The target is a Wzt C-terminal domain-containing protein from Blastomonas.

Target sequence: MARAHFNRKEPVLRRMIGHINDLVLIDAEGSICGPTVAVGSRLTLTAQIRALCDVQKPHFGLMITAQEDAIVAAVSNTMLGEPDVPLRAGEELTVGFTFDLPLTRGDYFIDFGLAEAAGESLDVLEWRRGVSHLVVTNSSNATGIVDTRAVYRRS

Starting minibinder sequence: DEELRRRIAEARRELEERGPEYSEDDFDAAFDTLKRFFAEAGDDPELREEAHAYFRLINQFRREAQ

A model of the two together, with the target as the first chain:
Amino acid sequence: MARAHFNRKEPVLRRMIGHINDLVLIDAEGSICGPTVAVGSRLTLTAQIRALCDVQKPHFGLMITAQEDAIVAAVSNTMLGEPDVPLRAGEELTVGFTFDLPLTRGDYFIDFGLAEAAGESLDVLEWRRGVSHLVVTNSSNATGIVDTRAVYRRS
Amino acid sequence: DEELRRRIAEARRELEERGPEYSEDDFDAAFDTLKRFFAEAGDDPELREEAHAYFRLINQFRREAQ
């Protein structure tokens, strides 16, 4: 799910389908963590959301970006094969994503959002940039984005 | 780096003074500025901490705007 740039002159219902009340980044032991995390950490981002209108096919997504808005990873409930459970106005829910960070050292940012399917495309209804900052440490000095954890051998 | 520190301090003051009036577009612009601050700060721990303070402030005002 890519972040879409768009002009929001539409009715409030299209722009304000969800209110993100709380965003927490949790490590594998259940403790609040960040911004500094070790390479290969397994993290959970949770968001408490209040639906402001009815949404028939909600897509929740997170995106991890690096400097200059390079997309490192993007995932949604539908990409993971989870169902589109409709939302009713006023409904409160918790959405969580658990993921690994096999990334080289550096600064990364998490964006979180909600979209609704519109034919073969997505209508981005709420997108929050920079909900979390990650500083990945203990990575090798290898370059690129993915830390493959390569092992060298000579014989 | 003294110039970057001054720019971060100015960004913080602007946000502290006008943050309650920020639109979502204003917050997005502030976030873009923050990413530039991190890129320019490199590995300088003092400058990175100042950029972190600005980041926390952006998120504080964004949360309060809802």

Every structure and every effect described here is a computed prediction, not a measurement.

The first mutant changes the binder by p.Phe31Tyr + p.Phe38Leu, and the prediction is impaired binding. Both positions lie in helix 2, where Phe31 rests against target Phe109, Arg129 and Gly130, and Phe38 against target Phe109 and His133. Tyrosine adds a polar hydroxyl and leucine removes a ring. Either could disturb this packing, but the mutant cannot be placed reliably on the target.

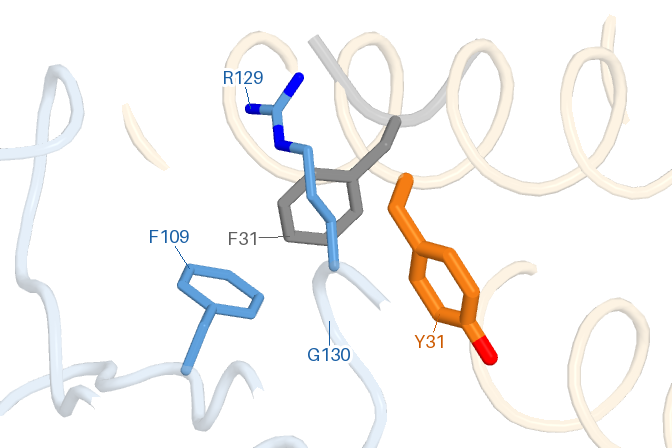
The p.Phe31Tyr site with target Phe109, Arg129 and Gly130, showing the old side chain in gray, the new one in orange and target residues in blue. Each close-up shows one of several predicted models, with close polar atoms joined by dashes; a bond that most other predictions lack is treated as absent in the text.

In predicted binding, p.Asp28Leu + p.Arg62Gln underperforms the starting design, which remains the best design so far. Binder Asp28 in helix 2 only grazes target Arg129. Binder Arg62 in helix 3 hydrogen bonds to that residue's backbone, despite the nearby positive charge of target Arg128. The shorter glutamine may not reach this backbone, though the mutant's position is too uncertain to tell.

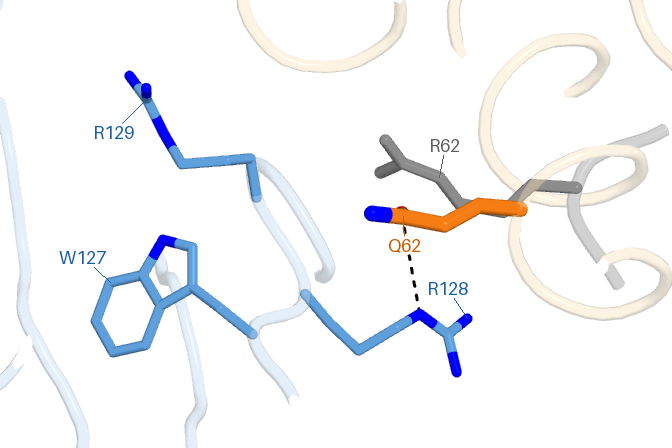
The p.Arg62Gln site with target Trp127, Arg128 and Arg129.

Relative to the best design so far, p.Lys35Val + p.Phe38Tyr makes the modelled interaction far weaker. Binder Lys35 in helix 2 forms a salt bridge with target Asp69 and lies against target Phe109. Valine has neither its charge nor its reach, while tyrosine brings a hydroxyl into an aromatic contact. No dependable arrangement emerges to separate these possible costs.

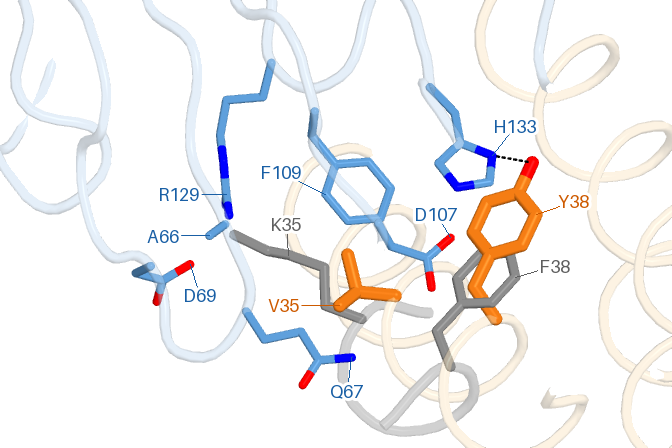
The p.Lys35Val + p.Phe38Tyr sites with target residues including Asp69, Phe109 and His133.

The p.Phe31His + p.Phe55Leu mutant is predicted to bind worse. Binder Phe55 in helix 3 covers target Gly130 and His133, sharing the glycine with binder Phe31. Glycine leaves its backbone open to a broad nonpolar partner, so a more polar histidine or a smaller leucine may fit less well. The new contacts are unresolved.

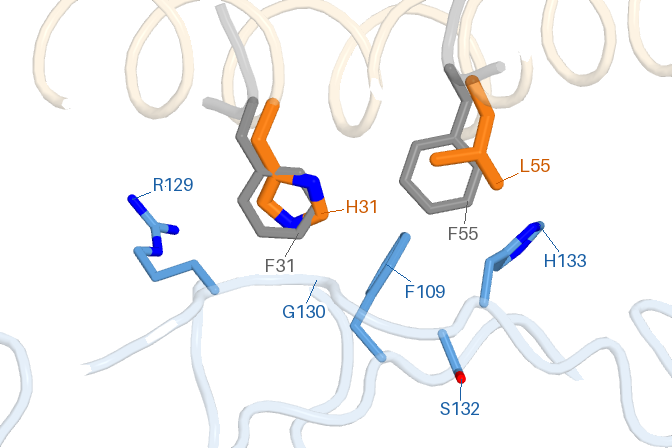
The p.Phe31His + p.Phe55Leu sites with target Phe109, Arg129, Gly130, Ser132 and His133.

If p.Phe38Gly + p.Phe55Met is introduced, binding is expected to suffer. Both binder rings that meet target His133 disappear. Glycine offers no side chain and tends to loosen a helix, while methionine is nonpolar but flexible. Lost packing is a plausible cause, although there is no trustworthy complex to inspect.

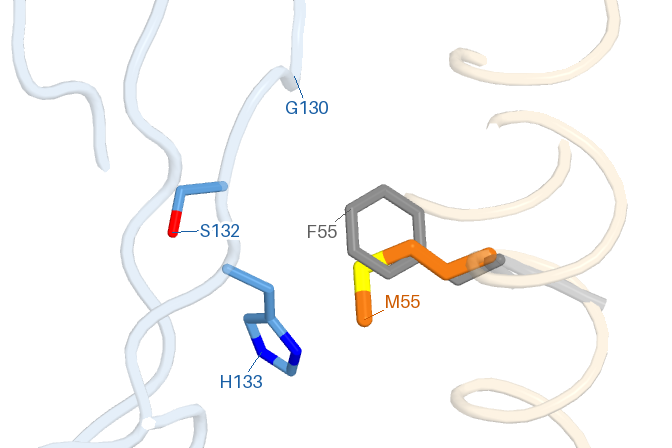
The p.Phe55Met site, overlaid on the earlier design's pose, with target Gly130, Ser132 and His133.

For p.Lys35Val + p.Phe55Glu, predicted affinity falls steeply. The salt bridge to target Asp69 is again impossible, and a carboxylate replaces the ring covering target Gly130 and His133. Burying a charge there would probably be costly, but where this mutant sits is unclear.

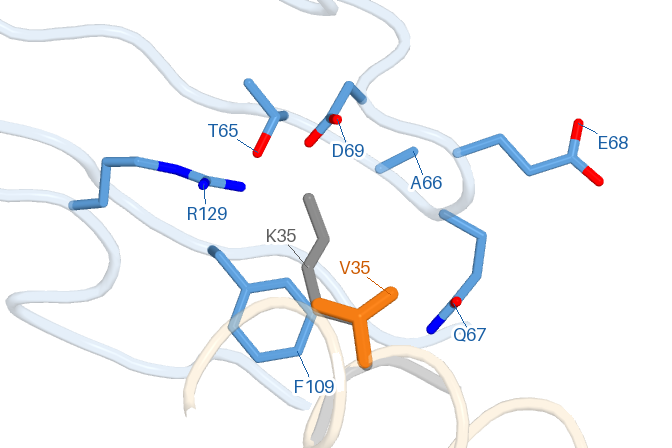
The p.Lys35Val site, overlaid on the earlier design's pose, with target residues including Asp69, Phe109 and Arg129.

The prediction for p.Asp28Glu + p.Arg62Lys is impaired binding. Both mutations preserve charge near target Arg129, so charge alone seems insufficient. Glutamate is longer than aspartate, and lysine lacks arginine's broad hydrogen bonding head. Without a reliable placement, neither difference can be singled out.

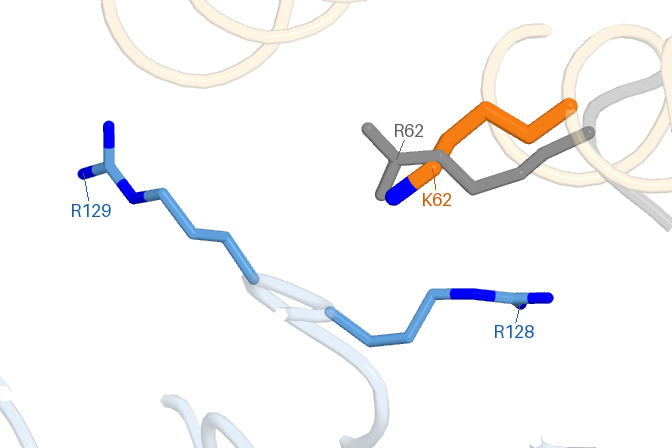
The p.Arg62Lys site with target Arg128 and Arg129.

The computed binding of p.Phe31Trp + p.Arg48Met falls short of the best design so far. Binder Arg48 in helix 3 makes a salt bridge with target Asp107, which neutral methionine cannot replace. Tryptophan may also be too bulky beside target Arg129 and Gly130. Both ideas rest on the old contacts, since the new ones are uncertain.

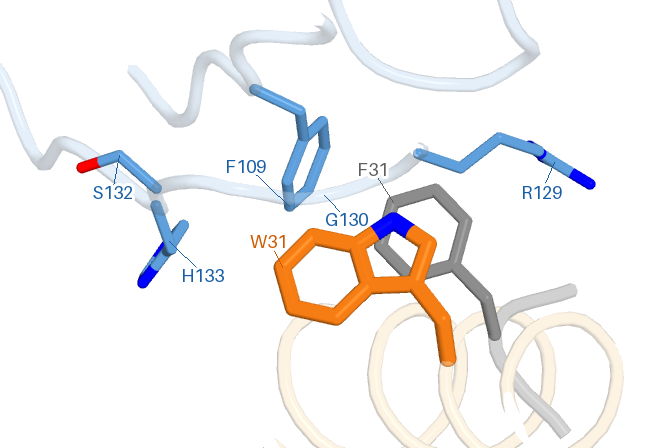
The p.Phe31Trp site with target residues including Phe109, Arg129 and Gly130.

Compared with the best design so far, p.Phe31Ala + p.Phe38Gln makes the predicted interaction much weaker. The binder rings around target Phe109 give way to a methyl group and a polar amide. This probably strips away much of the nonpolar contact made by helix 2, and no convincing bound arrangement is found.

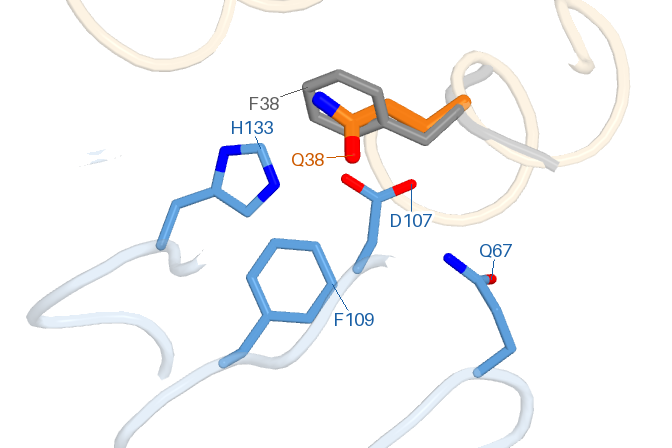
The p.Phe38Gln site, overlaid on the earlier design's pose, with target Gln67, Asp107, Phe109 and His133.

The p.Ala39Val + p.Asn59Gln mutant is expected to bind about as well as the starting design. Binder position 39 in helix 2 only brushes target Gln67 with either side chain. In helix 3, Gln59 trades a faint contact with target Gly130 for a hydrogen bond to the backbone of target Val131. A new bond need not pay off, since polar groups give up water to form it. Neither mutation is kept.

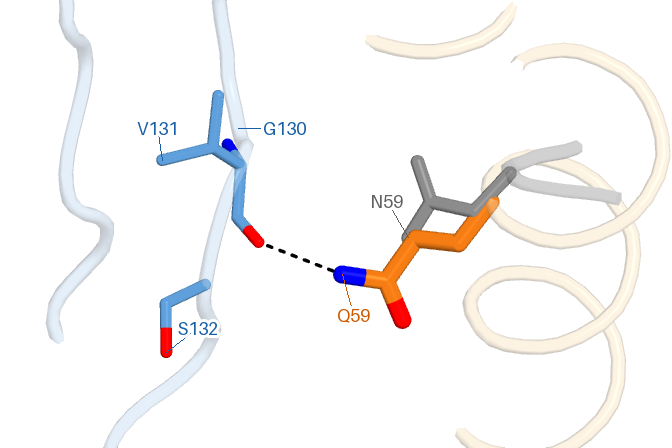
The p.Asn59Gln site with target Gly130, Val131 and Ser132.

If p.Glu24Val + p.Phe31Ile is introduced, predicted binding improves greatly. Binder position 24 in helix 2 has no steady contact before or after. Ile31 stays against target Arg129 and Gly130 but leaves target Phe109, while binder Arg62 gains a hydrogen bond to the backbone of target Gly130. A compact, branched side chain may let the helices settle better here, though the two mutations are not tested apart. Both are carried forward in the new best design so far.

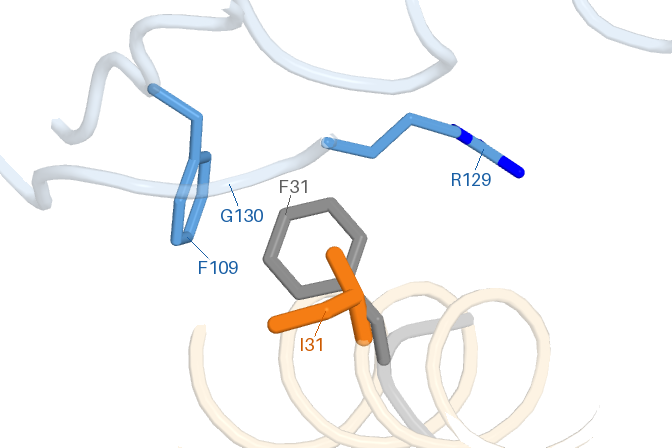
The p.Phe31Ile site with target Phe109, Arg129 and Gly130.

For p.His52Ser + p.Arg63Asp, both in helix 3, computed affinity rises. Serine gives up the histidine's packing against target Pro35. Binder Arg63 has no steady partner, whereas Asp63 forms a salt bridge with target Arg128. Reversing the charge beside this arginine-rich strand plausibly outweighs the lost packing, although serine may contribute too. Both mutations are kept.

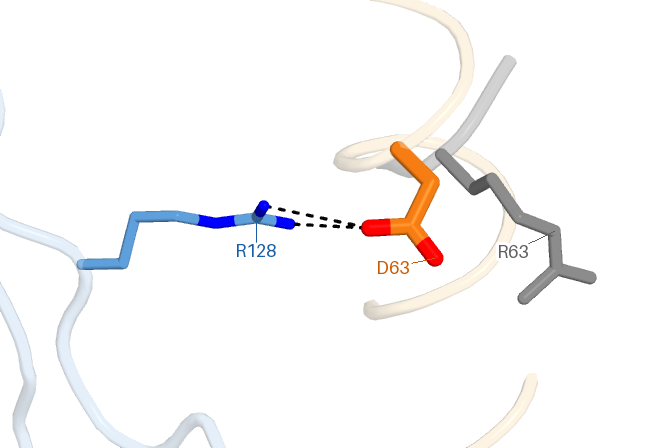
The p.Arg63Asp site with target Arg128.

The prediction for p.Arg18Asn + p.Leu34Ala is improved binding. Binder position 18 in helix 1 makes no lasting contact either way, and alanine at 34 in helix 2 drops a marginal contact with target Phe109. The gains appear elsewhere: binder Phe55 now reaches target Phe109, and binder Asn59 hydrogen bonds to the backbone of target Gly130. Trimming the leucine may make room for this fit, but the credit belongs to the pair, which joins the best design so far.

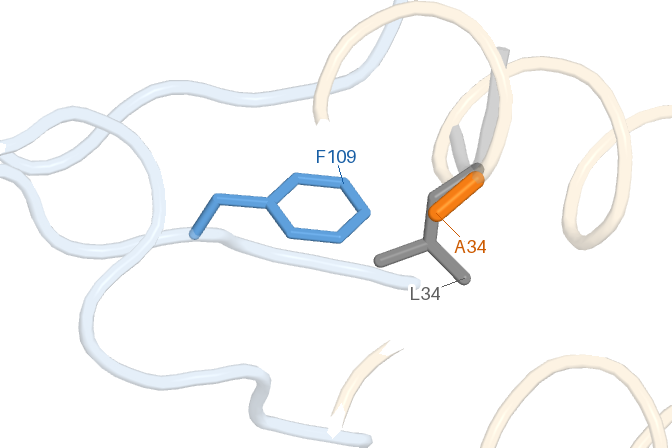
The p.Leu34Ala site with target Phe109.

In modelled binding, p.Arg62Tyr + p.Gln66Lys parallels the best design so far. Tyr62 exchanges arginine's bonds to the backbone of target Arg129 and Gly130 for a hydrogen bond to target Glu126 and packing against target Arg128. At the binder's tail, Lys66 loses glutamine's hydrogen bonds to target Asn21, Arg128 and the Ile20 backbone. The binder shifts, and its Asn59 bonds to target Arg128. Gains and losses appear to cancel, and the mutant is set aside.

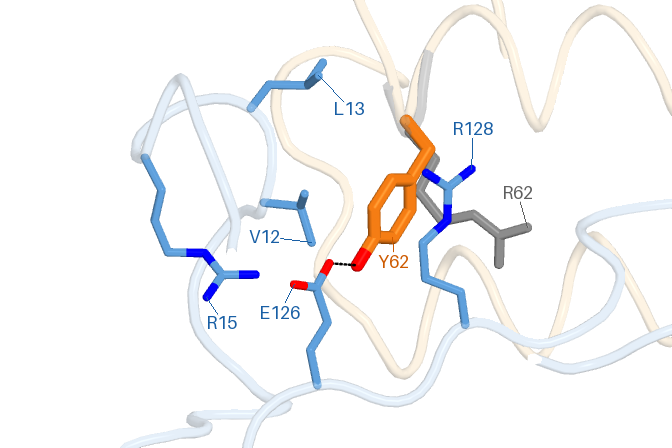
The p.Arg62Tyr site, with the old binder overlaid on the new pose, and target residues including Glu126 and Arg128.

Relative to the best design so far, p.Glu14Asp + p.Gln60Arg makes the predicted interaction neither stronger nor weaker. Binder positions 14 in helix 1 and 60 in helix 3 have no steady target partner before or after, which fits the lack of effect. These mutations are not retained.

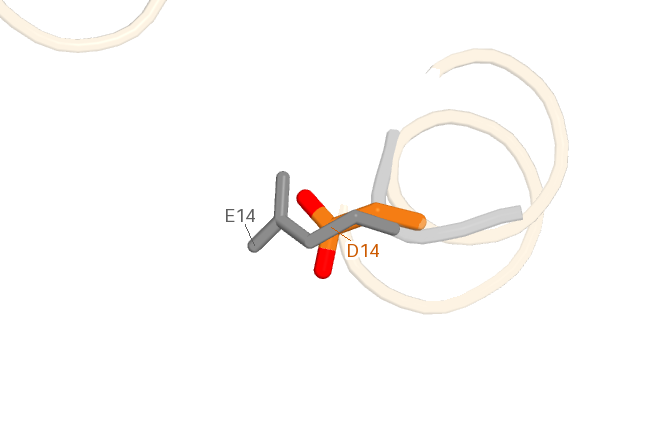
The p.Glu14Asp site, with no target residue close enough to be drawn.

The p.Ile31Leu + p.Arg48Lys mutant is predicted to bind worse. Lys48 keeps the salt bridge to target Asp107, while Leu31 holds target Arg129 but loses Gly130. Binder Arg62 also loses its bond to that glycine, and binder Gln66 its bond to target Asn21. Binder Asp28 switches from packing against target Arg129 to a salt bridge with it, and binder Phe38 gains contact with target Asp107, apparently without making up the difference. Branching at position 31 may matter, though lysine could share the blame.

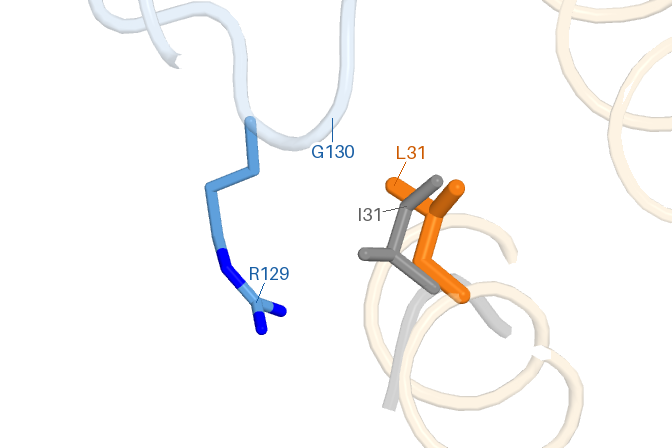
The p.Ile31Leu site with target Arg129 and Gly130.

If p.Val24Pro + p.Arg56Glu is introduced, essentially no change in binding is expected. Proline loses only valine's glancing contact with target Arg14, and binder position 56 in helix 3 finds no stable partner with either charge. Little at the interface changes, and the best design so far stands.

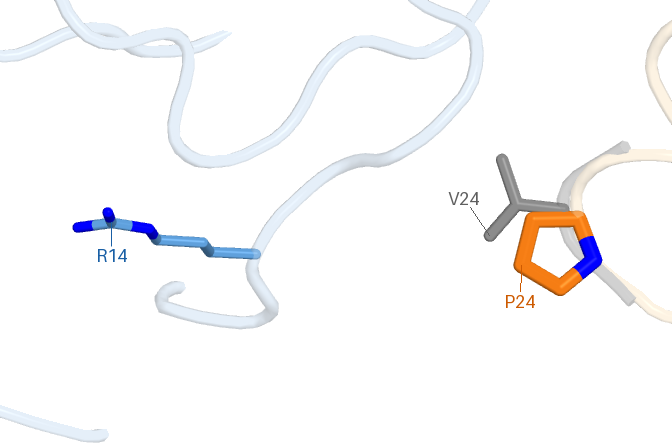
The p.Val24Pro site with target Arg14.

For p.Ala9Glu + p.Lys35Arg, predicted affinity falls. Binder position 9 in helix 1 stays out of steady contact. Arg35 keeps the salt bridge to target Asp69 and the packing against target Phe109, and adds hydrogen bonds to target Thr65 and the Ala66 backbone. Like lysine, it sits near the positive target Arg129. These contacts do not explain the decline.

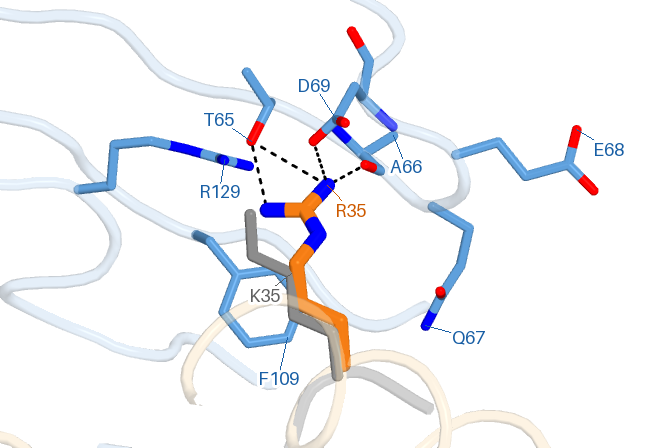
The p.Lys35Arg site with target residues including Thr65, Ala66, Asp69, Phe109 and Arg129.

The prediction for p.Asp32Gly + p.Arg48Ser is impaired binding. Binder Asp32 in helix 2 pairs with target Arg129, and binder Arg48 with target Asp107, whereas neither replacement holds a contact. Losing these salt bridges probably costs more than is gained by removing a negative charge near target Asp69. Glycine may also loosen the helix.

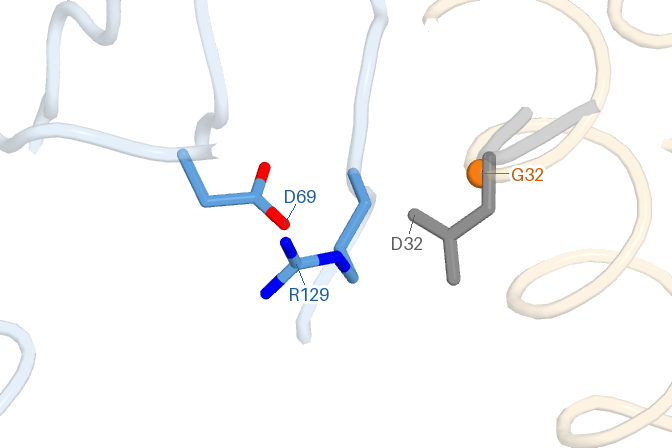
The p.Asp32Gly site with target Asp69 and Arg129.

The best design overall carries p.Arg18Asn + p.Glu24Val + p.Phe31Ile + p.Leu34Ala + p.His52Ser + p.Arg63Asp. It is predicted to bind far better than the starting design, with a confidently modelled interface.

Final sequence: DEELRRRIAEARRELEENGPEYSVDDFDAAIDTAKRFFAEAGDDPELREEASAYFRLINQFRDEAQ

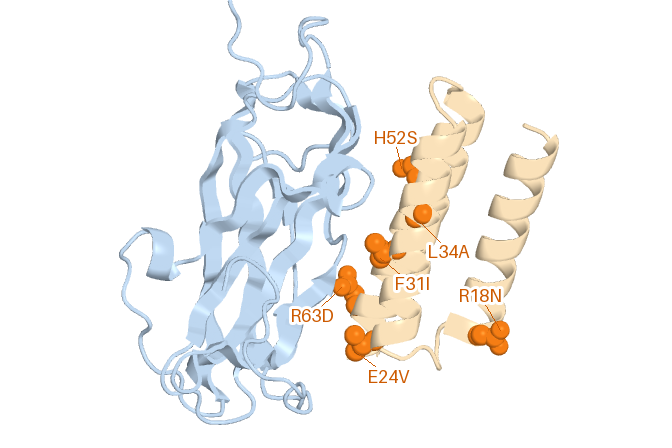
The whole final complex, with the target in pale blue, the binder in pale orange and the side chains that differ from the start as orange spheres.

For this target, the predictions favor a nonpolar center presented by helices 2 and 3. Binder Phe38 and Phe55 cover target Phe109 and His133, while compact, branched Ile31 fits against target Arg129 and Gly130. A small residue at binder position 34 may help this center close up.

Around it, the predictions favor complementary charges: binder Asp32, Lys35, Arg48 and Asp63 face target Arg129, Asp69, Asp107 and Arg128, respectively. Binder Asn59, Arg62 and Gln66 add hydrogen bonds to the target's backbone, although tyrosine at 62 together with lysine at 66 does about as well in a shifted arrangement.

Because the mutations come in pairs, each single-position preference is an inference. With that caution, the predictions argue against replacing the binder's phenylalanines at 38 and 55, putting a polar, very large or very small residue at 31, or removing the charges at 32, 35 and 48. They also warn against assuming that a similar side chain will serve, since even conservative swaps at this interface accompany weaker predicted binding.